# Designing a minibinder for a Chryseobacterium zinc-finger protein

The target is a transcription factor zinc-finger domain-containing protein from Chryseobacterium.

Target sequence: MNITCDQCKETFTASGEQISFISDSRKKGMRFIMLECLSCYKSFSLNPLTMTVPVPEKTTDEDLLRCPCDSCYGLISYVEDQKPFWGCGECGSVWFTQSDLFEAIEASIKKHPYRAKVYKKKGNNFMPVPLENEPENYEETVARE

Starting binder: SEEELLELYQEVSEFQRRYVREGRLSPRERFILLRIIAKLKGGEEPSEEEMRELARIVARVLQ

Backbone model:
Amino acid sequence: MNITCDQCKETFTASGEQISFISDSRKKGMRFIMLECLSCYKSFSLNPLTMTVPVPEKTTDEDLLRCPCDSCYGLISYVEDQKPFWGCGECGSVWFTQSDLFEAIEASIKKHPYRAKVYKKKGNNFMPVPLENEPENYEETVARE
Amino acid sequence: SEEELLELYQEVSEFQRRYVREGRLSPRERFILLRIIAKLKGGEEPSEEEMRELARIVARVLQ
Repeated sequence: MNITCDQCKETFTASGEQISFISDSRKKGMRFIMLECLSCYKSFSLNPLTMTVPVPEKTTDEDLLRCPCDSCYGLISYVEDQKPFWGCGECGSVWFTQSDLFEAIEASIKKHPYRAKVYKKKGNNFMPVPLENEPENYEETVARE
Repeated sequence: SEEELLELYQEVSEFQRRYVREGRLSPRERFILLRIIAKLKGGEEPSEEEMRELARIVARVLQ
């Protein structure tokens, strides 16, 4: 995502943190936010509602990973309780850290290689594949495991 | 006791997995159970309110 600083007129690539902040601000309907230019390090303002946030792809299920448990095709929710956790309402599985969840996904793919098609791997991390890009028969295939 | 918490964790986890697959738990009930399961996995006792909700769900499903 490229952003032009109104102070130095340079175009710079937004960091992941800046992209998340812009995306969150759009969801809140904010018409004015401040960013730090990564070229000149001065603060400048922009209207996040006029921007397209390209990554991750926006869906109603944005940022929801498929459950890695056997025979489970549920979606993982992040639950902000007193002790936050990732959990699957379909099978009741719980992970207290993303690292534990990612290890479970890795093991699931090793056991069922076709499950790799619903994850985008980046190092040791996994991102969801948009639902429209998933295999058409994913849920049926997982249900028969 | 820790043994009682572990037993409850196993029972609630099995209950959720089974009755979700049978289509007998609403989305709201699944979320309530998931939060209870997380607490139990973390070694915490559910609150009295959570235990009442659990009992209510179990009674409804098992009649």

All structures and effects described here are computational predictions, unconfirmed by experiment.

## Trial 1

Q: The starting binder is our first reference. Its Gly42, in helix 2, only grazes target Lys83 and Phe96. Is the Gly42→Asp variant predicted to bind worse?

A: No, better, and it becomes the reference. Asp42 rests against both residues and forms a salt bridge with Lys83, probably supplying a charge partner that glycine cannot. Binder Arg17 also gains contact with target Cys91.

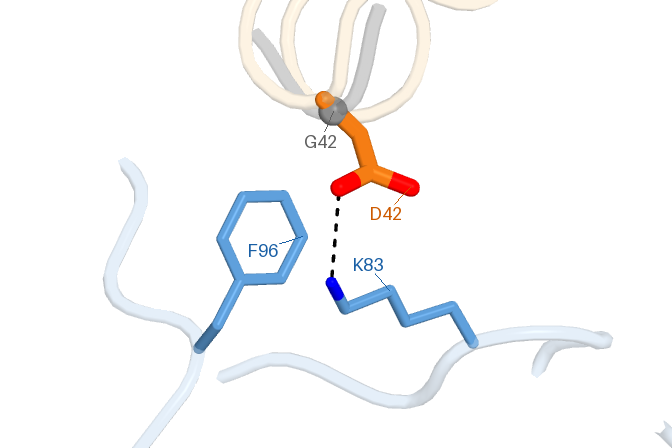
Gly42→Asp beside target Lys83 and Phe96, with the old side chain gray, the new one orange and target residues blue. In every panel, a dashed line is a polar contact in that particular model; the description keeps to bonds found in a majority of the models.

## Trial 2

Q: Binder Leu34, in helix 2, lies against target Phe85, Gly87, Cys88 and Gly92, while binder Glu44, in a loop, has no lasting contact. How do Leu34→Glu and Glu44→Phe together change predicted binding?

A: They erode it severely, and the reference stays. No reliable complex emerges. Burying a charge against a largely nonpolar patch is a plausible cause, though the mutations are not tested separately.

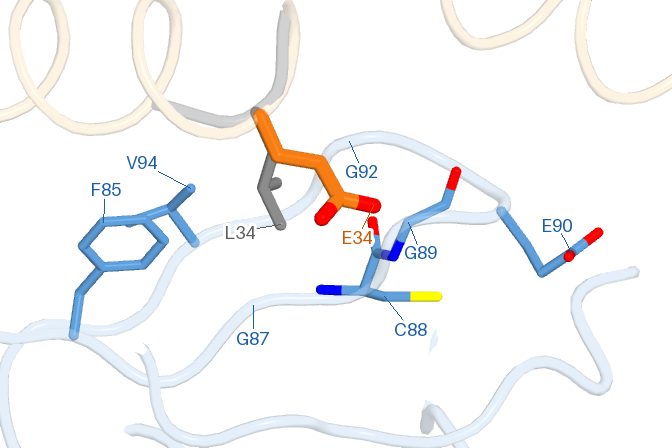
Leu34→Glu, with the variant superposed on the earlier design's pose, near target Phe85, Gly87, Cys88 and Gly92.

## Trial 3

Q: Binder Ser13, in helix 1, just brushes target Cys91. Is complex formation predicted to be favoured or disfavoured by Ser13→Lys?

A: Favoured, so Lys13 joins the reference. It lies against target Gly92, suggesting that the longer side chain reaches surface that serine leaves uncovered.

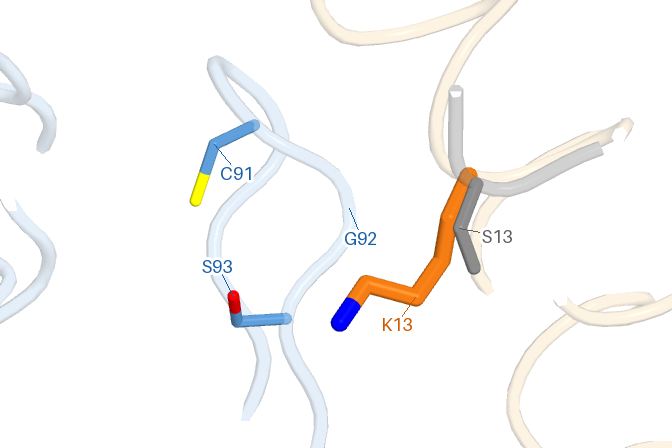
Ser13→Lys with target Cys91, Gly92 and Ser93.

## Trial 4

Q: Binder Leu34 now contacts target Phe85, Gly87, Cys88, Gly92 and Val94. Might the Leu34→Met variant be expected to bind more poorly?

A: Yes, poorer binding is expected, and leucine stays. Met34 keeps target Phe85, Gly87 and Cys88 and adds Gly89, but loses Gly92 and Val94. Binder Arg30 and Arg35 pick up target Gly89 and Phe85 respectively, while binder Lys13 leaves target Gly92. Branched leucine seems to fit this patch better than flexible, unbranched methionine.

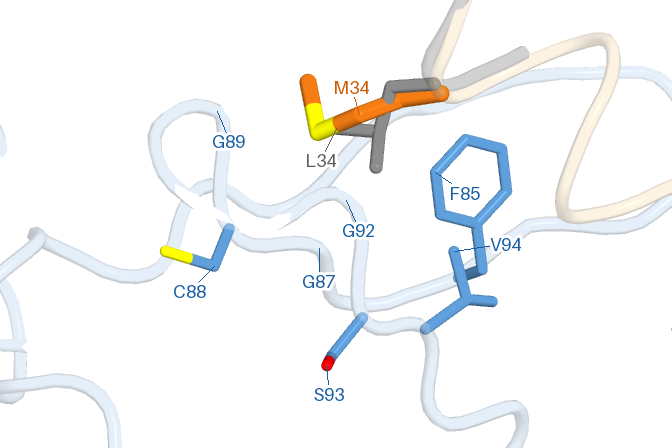
Leu34→Met among target Phe85, Gly87, Cys88, Gly89, Gly92 and Val94.

## Trial 5

Q: In binder helix 1, Lys13 touches target Gly92 and Val20 touches target Glu90. Do Lys13→Ala and Val20→Asn cost us any predicted binding?

A: Yes, a great deal, and neither is kept. Ala13 has no stable contact, whereas Asn20 stays against Glu90 and hydrogen-bonds to its backbone and side chain. Losing lysine's reach may contribute, as may the cost of stripping water from asparagine, but their shares are unknown.

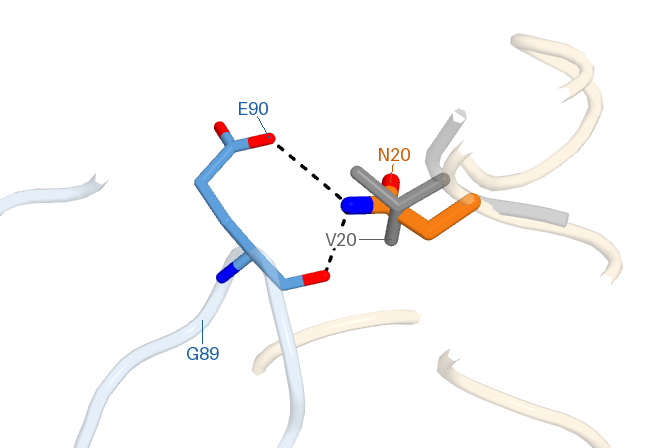
Val20→Asn beside target Gly89 and Glu90.

## Trial 6

Q: Binder Arg35, in helix 2, forms a salt bridge with target Asp81. Is the Arg35→Met variant predicted to bind worse?

A: Yes, worse, so the reference is unchanged. Met35 touches target Asp81 and Phe85, but a neutral side chain presumably makes a poorer neighbour for the carboxylate.

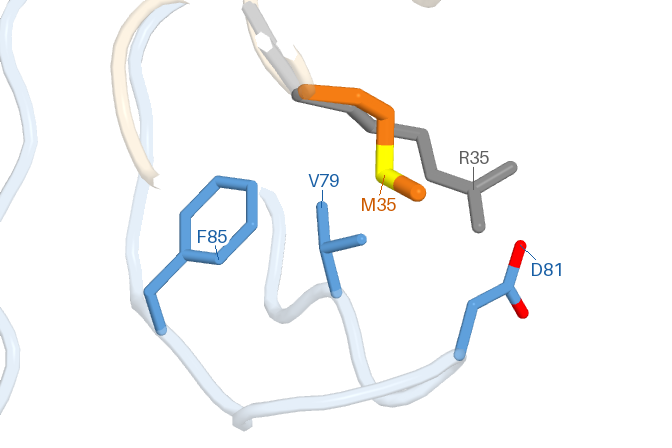
Arg35→Met with target Val79, Asp81 and Phe85.

## Trial 7

Q: Starting again from binder Arg35, paired with target Asp81, how does Arg35→Lys change predicted binding?

A: It leaves binding about as it is, and arginine stays. Lys35 leans on target Phe85 without forming the salt bridge. Taken with the methionine result, this suggests that positive charge near Asp81 matters more than direct pairing.

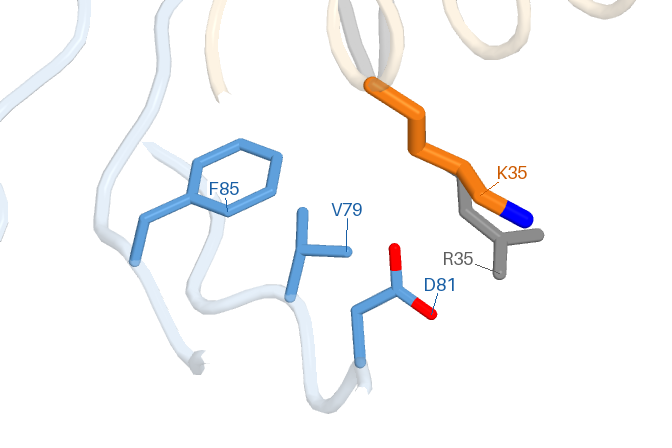
Arg35→Lys with target Val79, Asp81 and Phe85.

## Trial 8

Q: Binder Lys41, in helix 2, hydrogen-bonds to the backbone of target Val94 and lies across Val94 and Phe96. Does the prediction favour or disfavour complex formation with Lys41→Val?

A: It strongly disfavours it, and lysine stays. Val41 retains only Phe96, apparently being too short to reach Val94, and its side chain cannot donate a hydrogen bond. New links from binder Lys13 to target Ser93 and from binder Ile37 to target Val94 do not compensate.

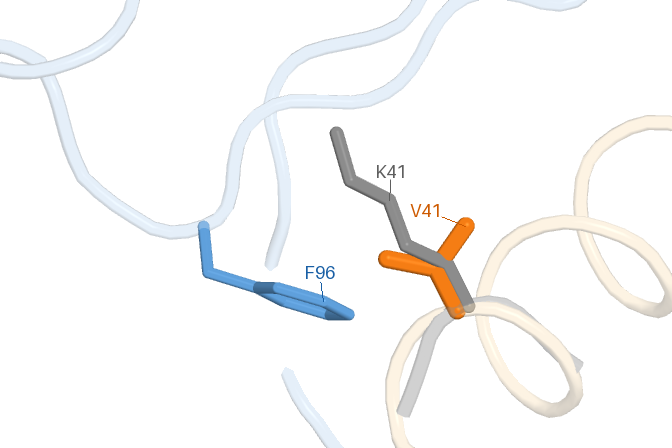
Lys41→Val near target Phe96, with the old binder superposed on the new pose.

## Trial 9

Q: Binder Leu34 covers target Phe85, Gly87, Cys88, Gly92 and Val94. Might Leu34→His be expected to weaken binding?

A: Yes, much poorer binding is expected, and the reference holds. The variant has no dependable docked arrangement. A flat, polar ring probably suits this patch badly, and here position 34 alone accounts for the loss.

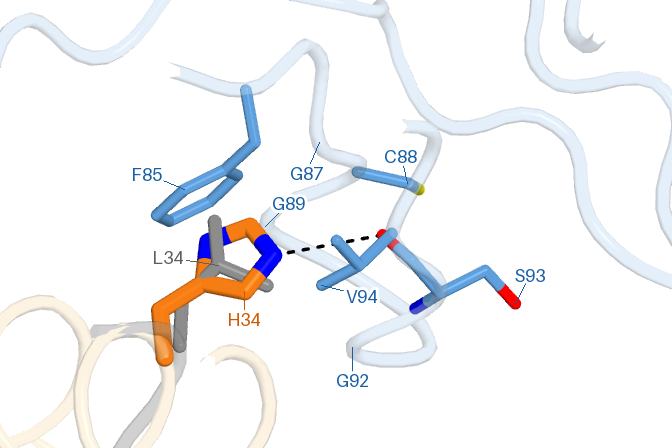
Leu34→His with target Phe85, Gly87, Cys88, Gly92 and Val94.

## Trial 10

Q: Binder Ile37, in helix 2, sits against target Gly92. Does Ile37→Val cost us anything in predicted binding?

A: Yes, binding is lost, so isoleucine remains. Val37 only skims target Gly92 and Val94. With no side chain of its own, Gly92 likely needs a partner long enough to reach its backbone.

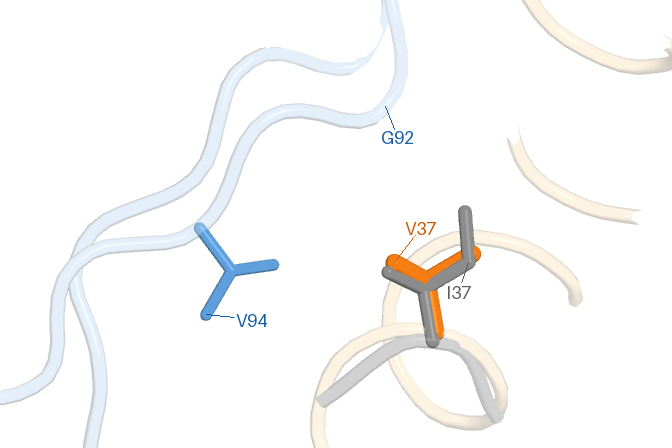
Ile37→Val opposite target Gly92 and Val94.

## Trial 11

Q: Binder Asp42 touches target Phe96 and forms a salt bridge with target Lys83. Is the Asp42→Glu variant predicted to bind worse?

A: Yes, far worse, and aspartate stays. Glu42 keeps the same interactions, while binder Leu34 and Ile37 gain target Gly89 and Val94 respectively. The contacts do not explain the drop.

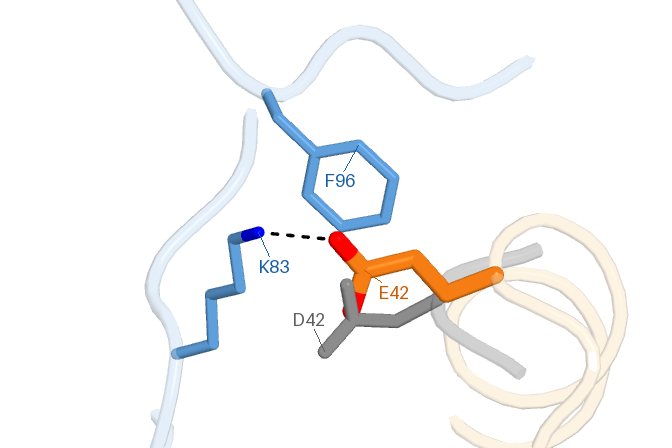
Asp42→Glu beside target Lys83 and Phe96.

## Trial 12

Q: Binder Phe31, in helix 2, rests on target Val79. What does Phe31→Tyr do to predicted binding?

A: It makes little difference, and the reference keeps phenylalanine. Tyr31 also rests on Val79, so the ring seems to provide the contact, with room for an added hydroxyl.

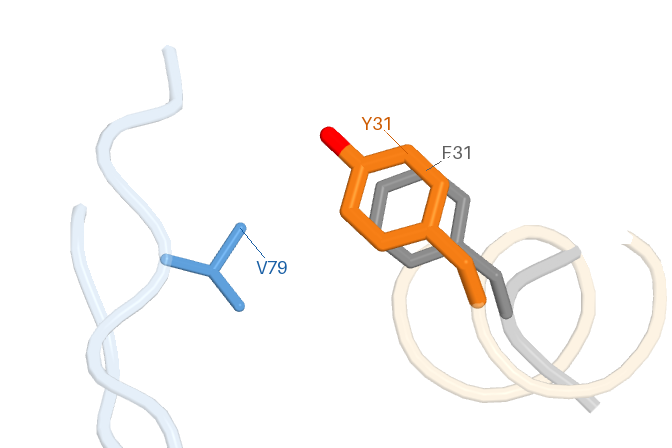
Phe31→Tyr against target Val79.

## Trial 13

Q: Binder Arg30, in helix 2, forms a salt bridge with target Glu90. Is modelled complex formation favoured or disfavoured by Arg30→Gln?

A: Neither; it is essentially unaffected, and arginine stays. Gln30 gives up the bridge and touches target Gly89, while binder Leu34 and Ile37 gain target Gly89 and Val94 respectively. Either the bridge contributes little or the new packing offsets its loss.

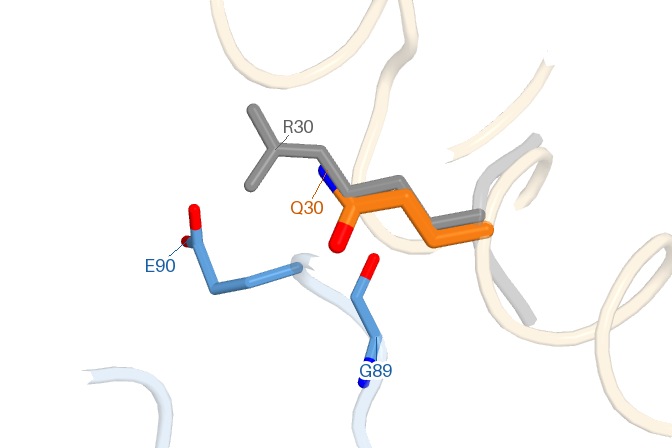
Arg30→Gln near target Gly89 and Glu90.

## Trial 14

Q: Binder Lys41 contacts target Val94 and Phe96 and hydrogen-bonds to the Val94 backbone. Might the Lys41→Arg variant be expected to bind more poorly?

A: Yes, much more poorly, so lysine remains. Arg41 preserves the hydrogen bond and the Phe96 contact but no longer packs against Val94, and binder Gln16 loses target Gly92. Valine at this position also loses the Val94 packing, suggesting that lysine's slender shape matters beyond charge and hydrogen bonding.

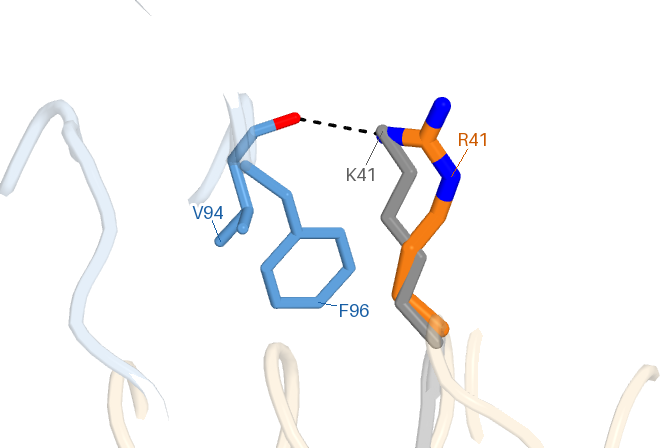
Lys41→Arg beside target Val94 and Phe96.

## Trial 15

Q: Binder Ile37 meets target Gly92, and binder Asp42 touches target Phe96 and pairs with target Lys83. Do Ile37→Leu and Asp42→Thr carry a predicted cost in binding?

A: Yes, binding weakens, and both are set aside. Leu37 still meets Gly92, and binder Lys13 gains a hydrogen bond to target Ser93. Thr42 touches Lys83 and Phe96 without a salt bridge. The missing charge is a likely contributor, but neither mutation is isolated.

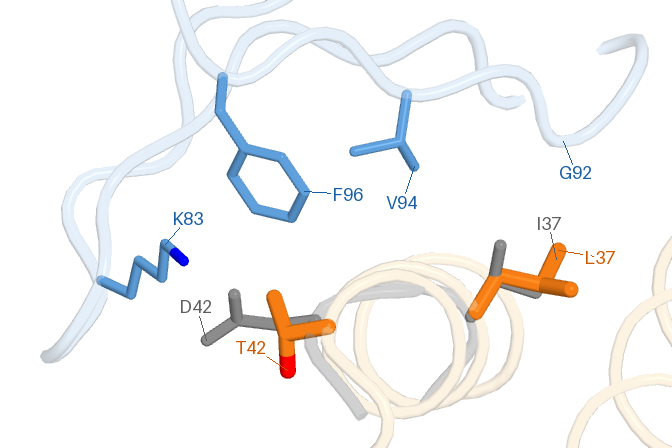
Ile37→Leu and Asp42→Thr with target Lys83, Gly92, Val94 and Phe96.

## Trial 16

Q: Binder Gln16, in helix 1, hydrogen-bonds to the backbone of target Gly89 and touches target Gly92. Binder Arg30 pairs with target Glu90. Is a variant with Gln16→Phe and Arg30→Asp predicted to bind worse?

A: Yes, far worse, and the reference stands. Phe16 contacts target Gly89, Cys91 and Gly92 but lacks the hydrogen bond. Asp30 has no persistent partner, and binder Leu34 loses target Gly87 and Cys88. Since glutamine is tolerated at position 30, the lost salt bridge alone seems insufficient. Repulsion from Glu90, the change at position 16, or both could be responsible.

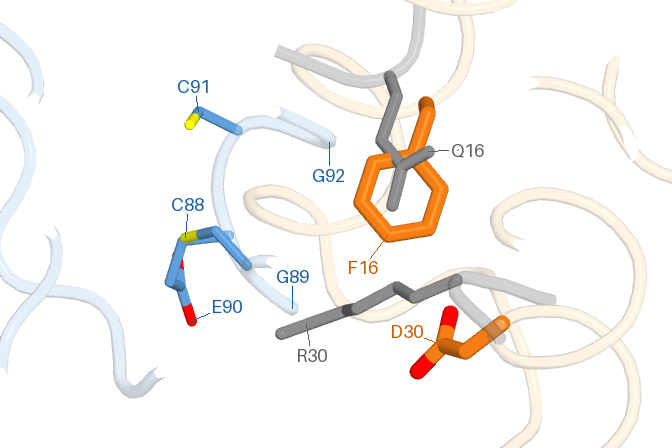
Gln16→Phe and Arg30→Asp with target Cys88, Gly89, Glu90, Cys91 and Gly92.

## Trial 17

Q: Binder Val20 touches target Glu90, while binder Pro27, in helix 2, makes no regular contact. How do Val20→Ala and Pro27→Glu change predicted binding?

A: They boost it, and both enter the reference. Ala20 still touches Glu90. Glu27 forms a salt bridge with target Lys28 and contacts the like-charged target Asp24. Target Glu36 gains a salt bridge with binder Arg24 and a backbone hydrogen bond with binder Glu22, though those two glutamates bring like charges close. The broader interface plausibly explains the gain, which cannot be assigned to either mutation alone.

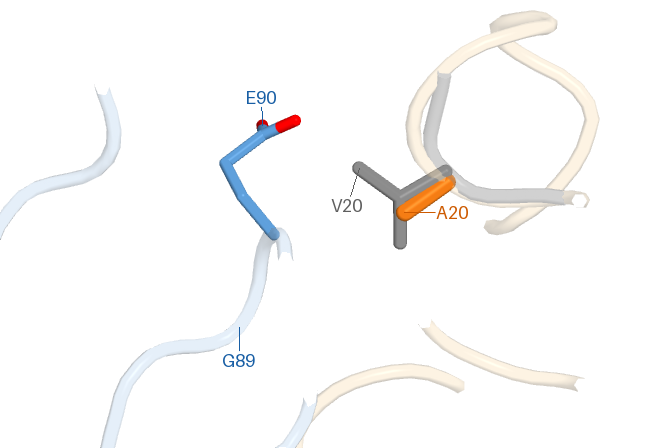
Val20→Ala near target Gly89 and Glu90, with the old binder superposed on the new pose.

## What this target wants from a binder

The best design carries Ser13→Lys, Val20→Ala, Pro27→Glu and Gly42→Asp. It is predicted to bind far better than the starting binder, with a confidently modelled interface.

Final binder: SEEELLELYQEVKEFQRRYAREGRLSERERFILLRIIAKLKDGEEPSEEEMRELARIVARVLQ

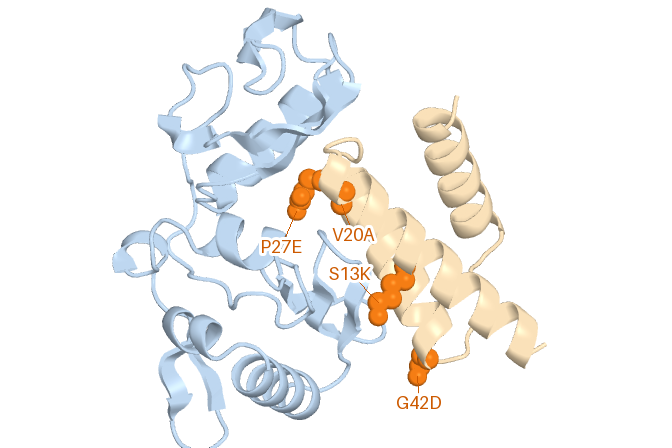
The whole final complex, with the target pale blue, the binder pale orange and side chains that differ from the start as orange spheres.

The predictions favour a closely fitted binder helix 2. They prefer leucine at 34 over the target patch around Phe85 and Gly92, isoleucine at 37 against target Gly92, lysine at 41 along target Val94, and aspartate at 42 beside target Lys83. Binder position 35 suits either arginine or lysine near target Asp81. Position 31 accepts phenylalanine or tyrosine, and position 30 arginine or glutamine.

In binder helix 1, they favour the reach of Lys13 toward target Gly92. Binder Gln16 keeps its hydrogen bond to target Gly89, although its value is not tested alone. Binder Ala20 and Glu27 are supported as a pair.

The predictions argue against polar residues or methionine at binder position 34, a shorter side chain at 37, and removing the charge at 35. Even Lys41→Arg and Asp42→Glu bring large predicted losses, so matching the charge at these positions is not enough.